Mutations in a minibinder against Clostridial GntX

This site on the DNA utilization protein GntX, from Clostridia, posed a problem of mixed chemistry. Acidic and basic side chains lay close together, so a binder charge that complemented one could repel its neighbour. Around them were aromatic rings, leucines and polar strand residues, calling for both nonpolar cover and well-placed hydrogen bonds.

Target sequence: MGHGIGKSIKYYFECLLDVLYGNSEGCILCNNPTEELICDSCEKKINFSVIEGHIQKENIKIKYYSCSYYNALVKEMIIGLKYKSDFNCGRVLVGLMKKLVLTKGIDAEYVTFVPSDSLMLKKRGYNQSEFLCKQLCQALDKTFIRCLSKQHITKDQIGLDGEGRWLNLKSSFTATNVNKIKGKKILLIDDVITTGATAFYCGKALLEKGCNEVIVLTVAKSAV

Starting binder, 64 residues: MDYLTPEEEELFEELLDVVDDFVEEVRKKYGLNPEEYTELDREMQKRATEYFEKYVEEERRRRQ

Computed backbone of the complex, before any changes:
């Protein structure tokens, strides 16, 4: 890599970030004055809690954790990250996930994320679970790995009943980088868990390729 | 609006692994903070995705 090229890239991105994100004077949720990303009132309303359980199907049991129930403020931050590319919402969500990992002493050798299909990447330009994973890894000094791939579900599978939704996801995920993940403990990142179907089939794909353990971590759990 | 085949998805994932390695090396060498890292990573993935889509469209035409 040439010295001039490397310097130009870093300098260019520093200038761009200063224009886009510099001089934010208010809480990202309520605009009240604060020197933090969110004010104390909004932080309290997020209602951080350690939600934990298991996803169990096909004699496979996968542990999960979530930082809160899906409330209005958490929803607003997830939407901000998802549709507005709001890096500051992402920083708050990563803070919650870091707090949970440290509180529960979650031990994993690699962190990975629930993949998006290529159509979603084309529309939005990024995968929000991937963003959360990579930022969390930097915050915890952990190593991320890209080890899951998603295939698109064809339309002829959409007309199935409720069992069909689980069946549609059953073959949607494959594990990659198998040699690196074999025998490893993997922390799988997603933004929201609902039925657990996506997290289950991601975890199953990893376990079938020889991962020792998969633990799921999400920002929120949607009330069932 | 075409979806990728399994073979094309595998190739795309390999491309993104190369992007991950490049972005991580730049982060380490130049000490990118989390915001700088995120902007580079997202821009690199966006460009790789656009390039890959064009590549796939051309390859599908050549095979007809």
């Amino acid at each position: 890599m040439g010295h001039g090229i490397g310097k130009s890239i870093k300098y260019y991105f520093e200038c761009l970030l200063d224009v886009l994100y510099g001089n934010s004077e208010g809480c990202i949720l309520c605009n009240n004055p604060t020197e933090e990303l969110i004010c104390d009132s909004c932080e309290k309303k997020i209602n951080f809690s350690v939600i934990e359980g298991h996803i169990q199907k096909e004699n496979i049991k996968i542990k999960y954790y979530s930082c809160s129930y899906y409330n209005a403020l958490v929803k607003e931050m997830i939407i901000g990250l998802k549709y507005k590319s709001d890096f500051n919402c992402g920083r708050v969500l990563v803070g919650l996930m870091k707090k949970l990992v440290l509180t529960k002493g979650i031990d994993a050798e690699y962190v990975t994320f629930v993949p998006s299909d290529s159509l979603m990447l084309k529309k939005r330009g990024y995968n929000q679970s991937e963003f959360l994973c990579k930022q969390l890894c930097q915050a915890l000094d952990k190593t991320f790995i890209r080890c899951l791939s998603k295939q698109h579900i064809t339309k002829d599978q959409i007309g199935l009943d409720g069992e069909g939704r689980w069946l549609n996801l059953k073959s949607s995920f494959t594990a990659t980088n198998v040699n690196k993940i074999k025998g490893k403990k993997i922390l799988l990142i997603d933004d929201v868990i609902t039925t657990g179907a996506t997290a289950f089939y991601c975890g199953k794909a990893l376990l079938e390729k020889g991962c020792n353990e998969v633990i799921v971590l999400t920002v929120a759990k949607s009330a069932v | 609006m075409d979806y990728l085949t399994p073979e094309e998805e595998e190739l795309f994932e390999e491309l993104l692994d190369v992007v991950d390695d490049f972005v991580e090396e730049v982060r380490k060498k130049y000490g990118l903070n989390p915001e700088e890292y995120t902007e580079l990573d997202r821009e690199m993935q966006k460009r790789a995705t656009e390039y890959f889509e064009k590549y796939v469209e051309e390859e599908r035409r050549r095979r007809q």

The binder began with two helices against the target. Its first helix ran past target Ser118, Ser149 and Arg146, and its second past target Phe87, Glu130 and Lys122, with both reaching target Lys134. All structures and outcomes described here were computed, and none was measured in an experiment. Each step mutated the best design so far, called the reference, and was compared with it.

Step 1. E9Y, in the first helix, left predicted binding about the same. Binder Glu9 had only grazed target Ser118, Ser149 and Lys150. The tyrosine rested against target Gln151, but binder Tyr3 lost its packing with target Leu119 and His152, so a gain and a loss may have cancelled. The starting design remained the reference.

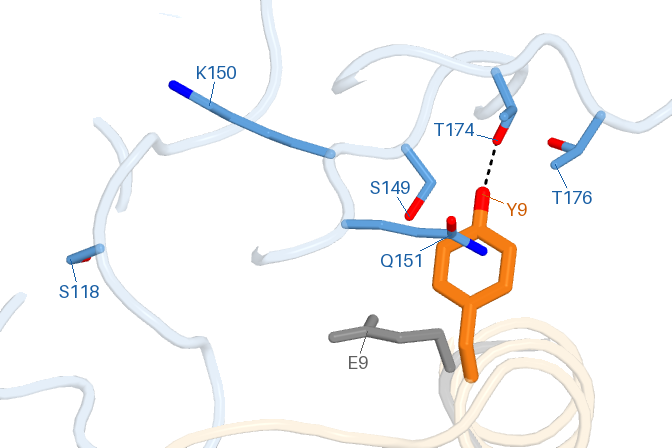
E9Y beside target Ser118, Ser149, Lys150 and Gln151, with the old side chain gray, the new one orange and target residues blue. Throughout, dashed lines are the polar contacts of just the one model drawn; the discussion ignores those that don't recur across predictions.

Step 2. D17T, also in the first helix, was predicted to strengthen binding. The aspartate had lain at the fringe of target Arg146 and Asn177, and the threonine merely brushed Arg146. Elsewhere, binder Met1 settled against target Lys122. These modest changes did not clearly explain the gain. The variant became the reference.

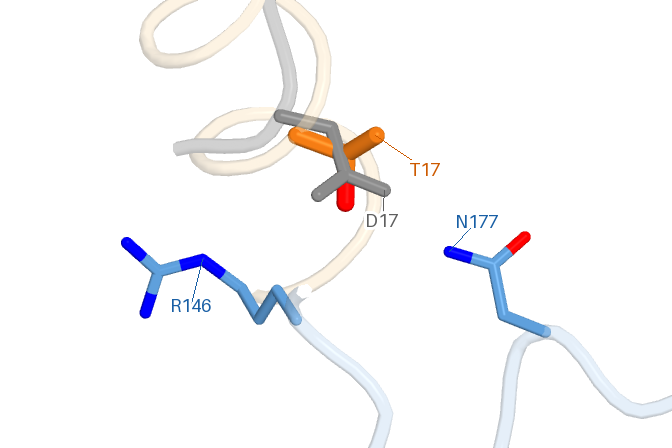
D17T with target Arg146 and Asn177.

Step 3. With Y3P, in the N-terminal loop, predicted affinity was lower. The tyrosine had covered target Leu119 and His152, whereas proline reached only His152. Binder Met1 also left target Lys122, although binder Glu53 formed a salt bridge to that lysine. A smaller side chain and a stiffer backbone may have fitted the loop less well, and Tyr3 was retained.

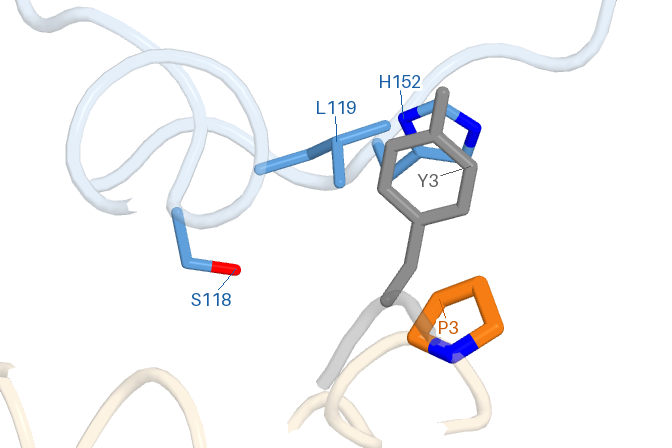
Y3P with target Ser118, Leu119 and His152.

Step 4. L4F in the N-terminal loop and E13N in the first helix together outperformed the reference in silico. Phenylalanine lay against target Ser118, as leucine had. Glu13 had simply touched target Ser149; asparagine kept that contact, added target Arg146, and hydrogen-bonded to target Thr176 and the backbone of target Leu148. The pose shifted, with binder Glu9 bonding to the target Ser118 backbone and binder Glu53 pairing with target Lys122. A short amide, able to donate and accept hydrogen bonds, plausibly suited this strand, but neither mutation was tested alone. Both entered the reference.

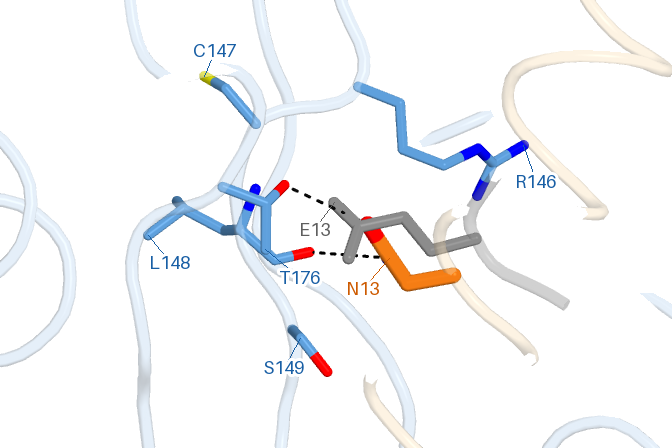
E13N with target Arg146, Leu148, Ser149 and Thr176.

Step 5. Q45N, in the second helix, was predicted to diminish binding sharply. Binder Gln45 had hydrogen-bonded to target Glu130. Asparagine, one methylene shorter, came only to the margins of target Glu130, Lys134 and Arg146. The same amide group apparently could no longer span the gap, and glutamine stayed.

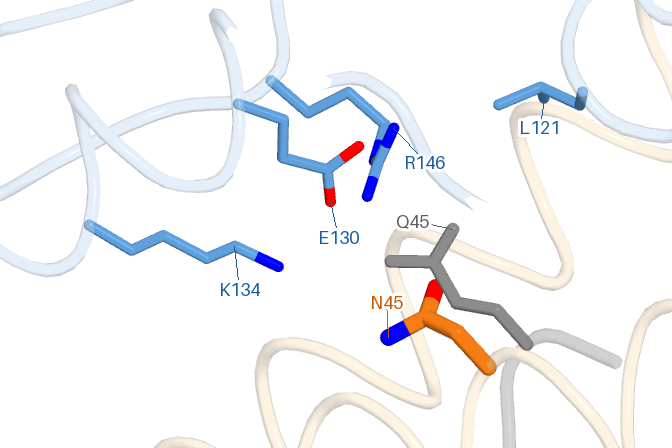
Q45N with target Glu130, Lys134 and Arg146.

Step 6. P6V, at the start of the first helix, made no appreciable difference to predicted affinity. Proline and valine both leaned on target Gln151, suggesting that this contact did not need the proline ring. The reference was unchanged.

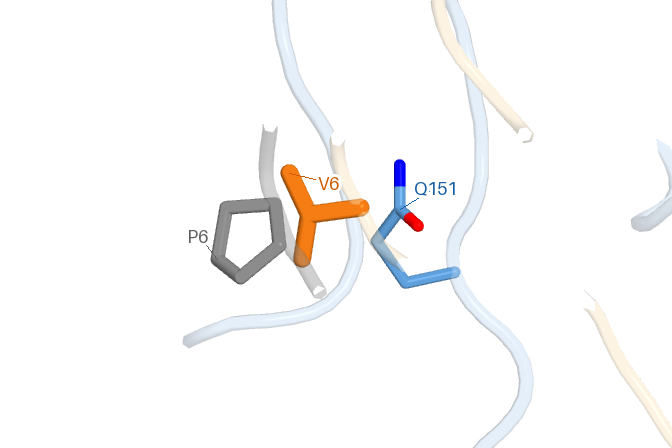
P6V with target Gln151.

Step 7. Predicted binding was weaker with Q45E. Glutamate had the length of glutamine, but replaced the hydrogen bond to target Glu130 with a negative charge close to that acid. Binder Glu9 also lost its bond to the target Ser118 backbone. Read with step 5, this suggested that position 45 needed both reach and a hydrogen-bond donor. The mutation was dropped.

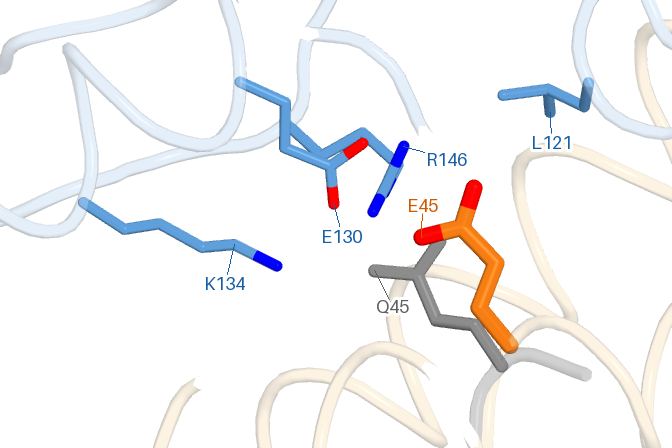
Q45E with target Leu121, Glu130, Lys134 and Arg146.

Step 8. N33S, in the loop between the helices, performed on a par with the reference in silico. Neither side chain made a lasting contact with the target, consistent with a position that tolerated one small polar residue in place of another. Asn33 was kept.

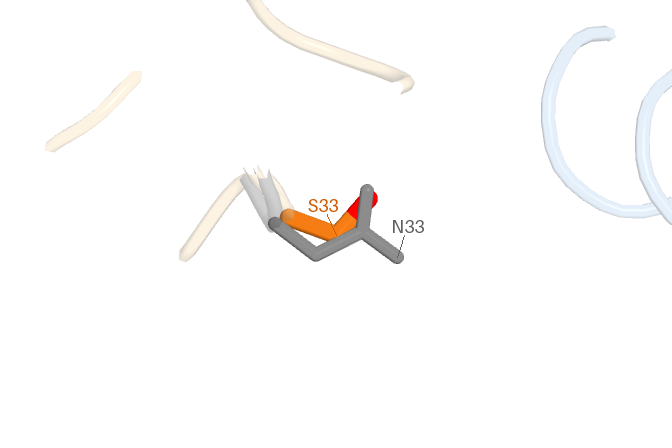
N33S, with the old binder laid onto the new pose and no target residue near enough to draw.

Step 9. E24P and Y30L, both in the first helix, underperformed by a wide margin in silico. Glu24 had skimmed target Phe144, while Pro24 and both residues at position 30 had no stable target contact. Binder Glu35 lost target Phe87 and binder Tyr37 lost target Lys134, although binder Asp20 gained packing with target Arg146 and binder Arg42 with target Phe87. Proline lacks the backbone NH that a helix needs and may have distorted the fold, but the leucine could also have contributed. Neither was kept.

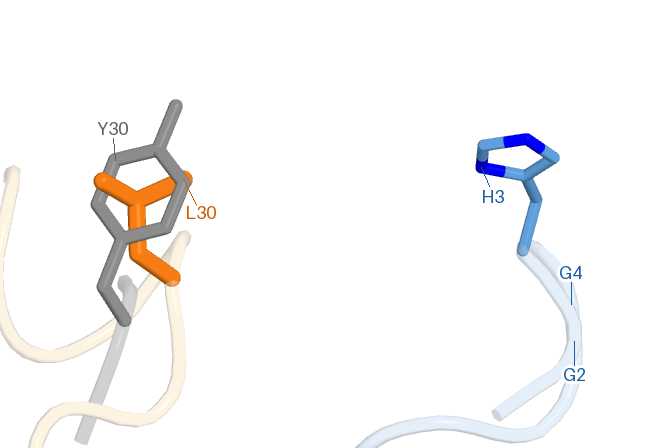
Y30L with target Gly2, His3 and Gly4.

Step 10. For L16Y with D20E, in the first helix, predicted affinity was much lower. Leu16 had lain along target Arg146. Asp20 had formed salt bridges with target Lys134 and Arg146 and touched target Phe144, despite the nearby acid of target Glu130. The variant could not be placed reliably, so its contacts were unknown. Both replacements were larger and either might have crowded this cluster. The pair was discarded.

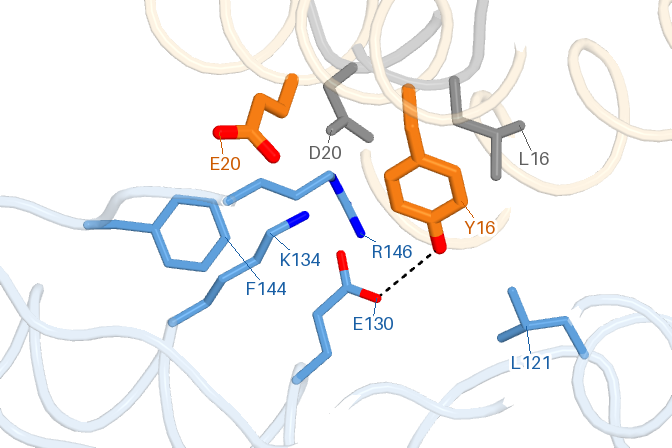
L16Y and D20E with target Glu130, Lys134, Phe144 and Arg146.

Step 11. E9D in the first helix and D41K in the second were predicted to weaken binding greatly. In the reference, Glu9 hydrogen-bonded to the side chain and backbone of target Ser118 and touched target Gln151. Asp41 paired with target Lys134, close to target Glu130. No dependable binding pose emerged for the variant. Aspartate may have fallen short of the serine, or the new lysine may have repelled Lys134. Both original acids stayed.

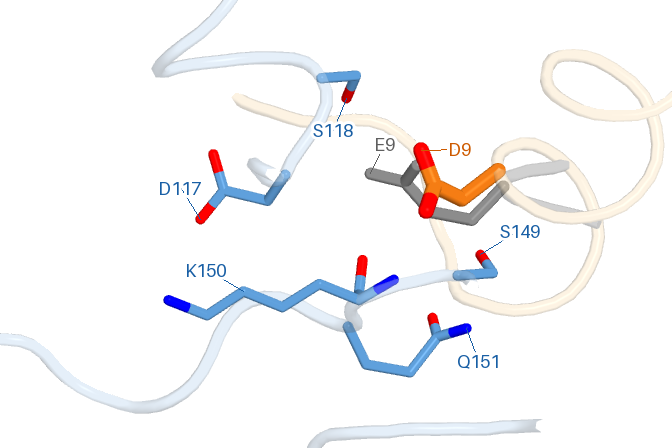
E9D, with the variant laid onto the earlier design's pose, near target Ser118, Ser149, Lys150 and Gln151.

Step 12. Y3N in the N-terminal loop, combined with E24A in the first helix, gave far weaker predicted binding. Asn3 still touched target His152 but lacked the tyrosine's hydrogen bond to it and its contact with target Leu119. Ala24 gave up a marginal contact with target Phe144. The loss at position 3 echoed step 3, although the effect of alanine could not be separated. Neither was carried forward.

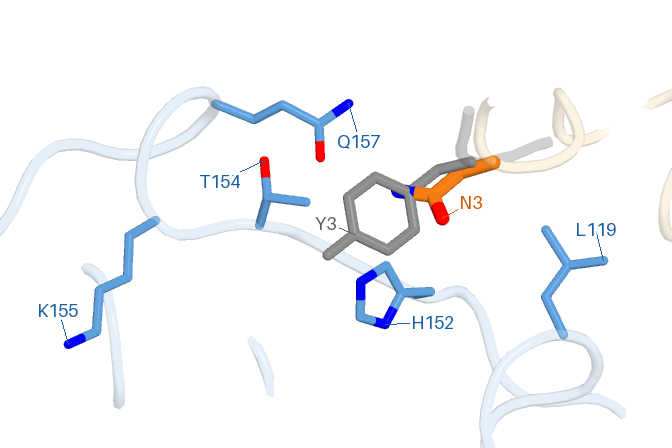
Y3N with target Leu119, His152, Thr154, Lys155 and Gln157.

Step 13. L32Q in the connecting loop and E36Y in the second helix were predicted to diminish binding substantially. Neither position held a persistent target contact before or after. Even so, the pose moved and binder Tyr37 came away from target Lys134 and Gln138. The effect was presumably indirect, perhaps through altered packing at the turn between the helices. The reference stood.

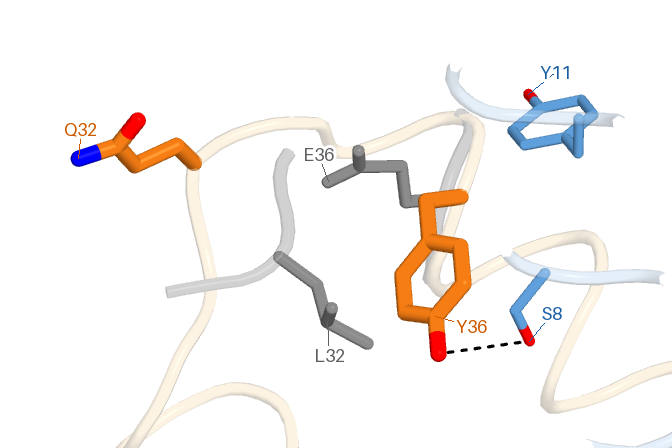
L32Q and E36Y, with the old binder laid onto the new pose, near target Ser8 and Tyr11.

Step 14. P6I in the first helix and T49A in the second left predicted affinity essentially level. Isoleucine met target Gln151, as proline and valine had. Alanine lost only the threonine's faint contacts with target Leu121 and Lys122. Both positions appeared permissive, but the mutations were not adopted.

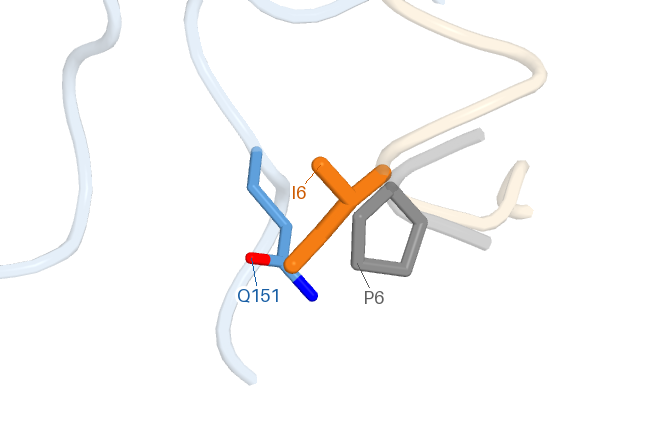
P6I with target Gln151.

Step 15. E9K in the first helix, with E36T in the second, underperformed in silico. Lys9 bonded to the backbone of target Lys150 instead of engaging target Ser118 and Gln151, while position 36 stayed clear of the target. The pose shifted: binder Tyr3 lost target Leu119 and His152, and binder Phe12 lost target Ser118. New contacts from binder Asp2 to target His152 and from binder Asp41 to target Lys134 apparently did not compensate. Lysine was the likelier cause, though it was not isolated, and both mutations were dropped.

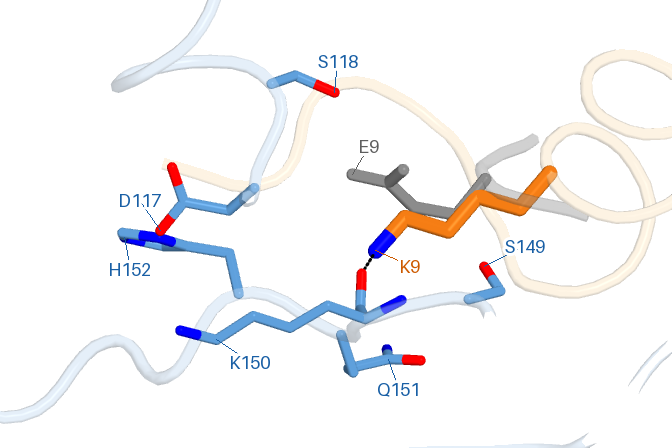
E9K with target Ser118, Lys150, Gln151 and His152.

Step 16. P34I, at the start of the second helix, was predicted to weaken binding. Proline had sat against target Phe87, with a backbone hydrogen bond to target Gln135. Isoleucine lost both interactions and instead touched target Arg91, Phe131 and Gln135. Broader contact seemingly did not replace the fit of proline, which also suits the first turn of a helix. Pro34 remained.

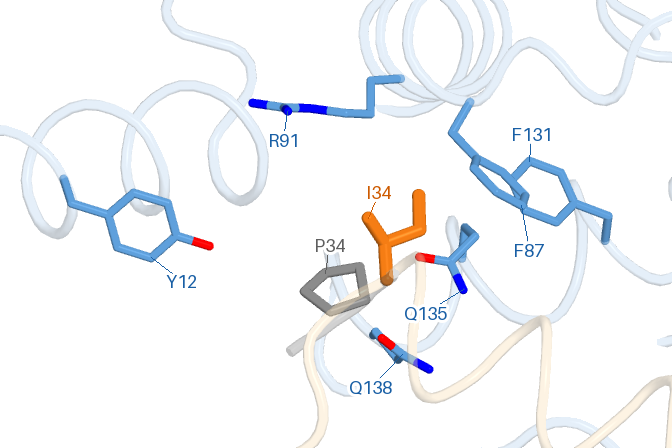
P34I with target Phe87, Arg91, Phe131 and Gln135.

Step 17. Predicted affinity was far lower with F12R and D20S, both in the first helix. Phe12 had covered target Ser118 and Leu121, and Asp20 had bridged target Lys134 and Arg146. The variant's placement was too uncertain to assign contacts. Putting a charge beside the leucine or removing the acid from the basic pair could each have been costly. Neither was retained.

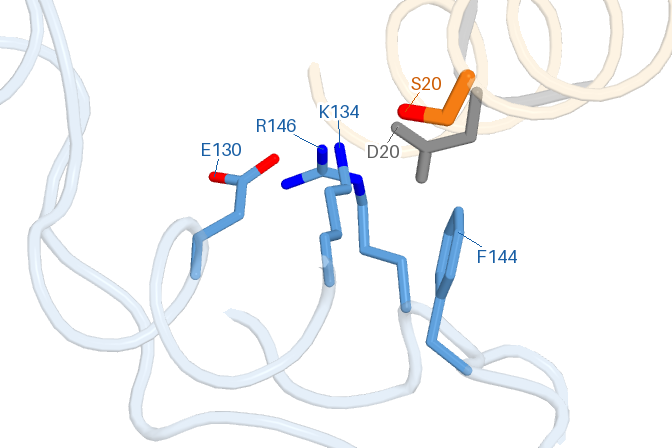
D20S, with the variant laid onto the earlier design's pose, near target Glu130, Lys134, Phe144 and Arg146.

Step 18. Q45E with E53K, both in the second helix, gave much weaker predicted binding. Glu45 again sat near target Glu130, this time with a salt bridge to target Arg146. Lys53 still touched target Lys122, but like charges replaced the former salt bridge. Binder Glu9 lost its bond to the target Ser118 backbone, while binder Asp41 gained packing with target Lys134. Since Q45E alone had cost less, the charge reversal at position 53 probably added to the loss. The pair was rejected.

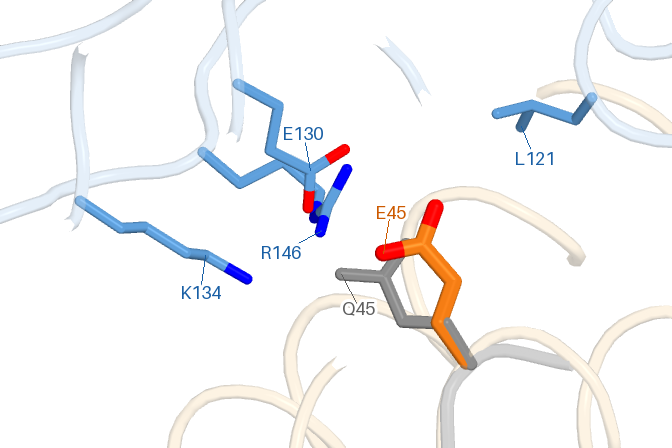
Q45E, with the old binder laid onto the new pose, near target Glu130, Lys134 and Arg146.

The best design overall was that of step 4, carrying L4F, E13N and D17T. It far outperformed the starting binder in silico, and its interface was modelled with confidence.

Final sequence: MDYFTPEEEELFNELLTVVDDFVEEVRKKYGLNPEEYTELDREMQKRATEYFEKYVEEERRRRQ

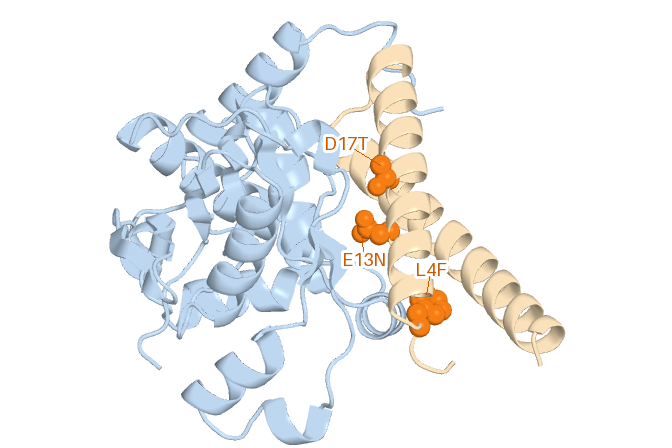
The final complex, with the target pale blue, the binder pale orange and side chains that differ from the start as orange spheres.

The predictions favored precisely placed polar groups. The clearest case was binder Gln45, a long neutral amide facing target Glu130. The best design also had Asn13 bonding to target Leu148 and Thr176, Glu9 to target Ser118, and the peripheral Thr17. Binder acids faced the target's bases: Asp20 at Lys134 and Arg146, Asp41 at Lys134, and Glu53 at Lys122. Binder Arg42 paired with target Asp86. Most of these assignments rested on modelled contacts and paired mutations.

For packing, the predictions favored binder Tyr3 over target Leu119 and His152, and binder Pro34 against target Phe87. They also supported keeping binder Phe4 and Phe12 around target Ser118, Leu16 along target Arg146, and Tyr37 beside target Lys134 and Gln138. Binder positions 6, 33 and 49 tolerated the replacements tried. The changes to avoid, on this computed evidence, were a shorter or acidic residue at 45, a smaller one at 3, isoleucine at 34 and charge reversal opposite the target's lysines. Mid-helix proline, added bulk at 16 and 20, and paired changes around the turn also warranted caution.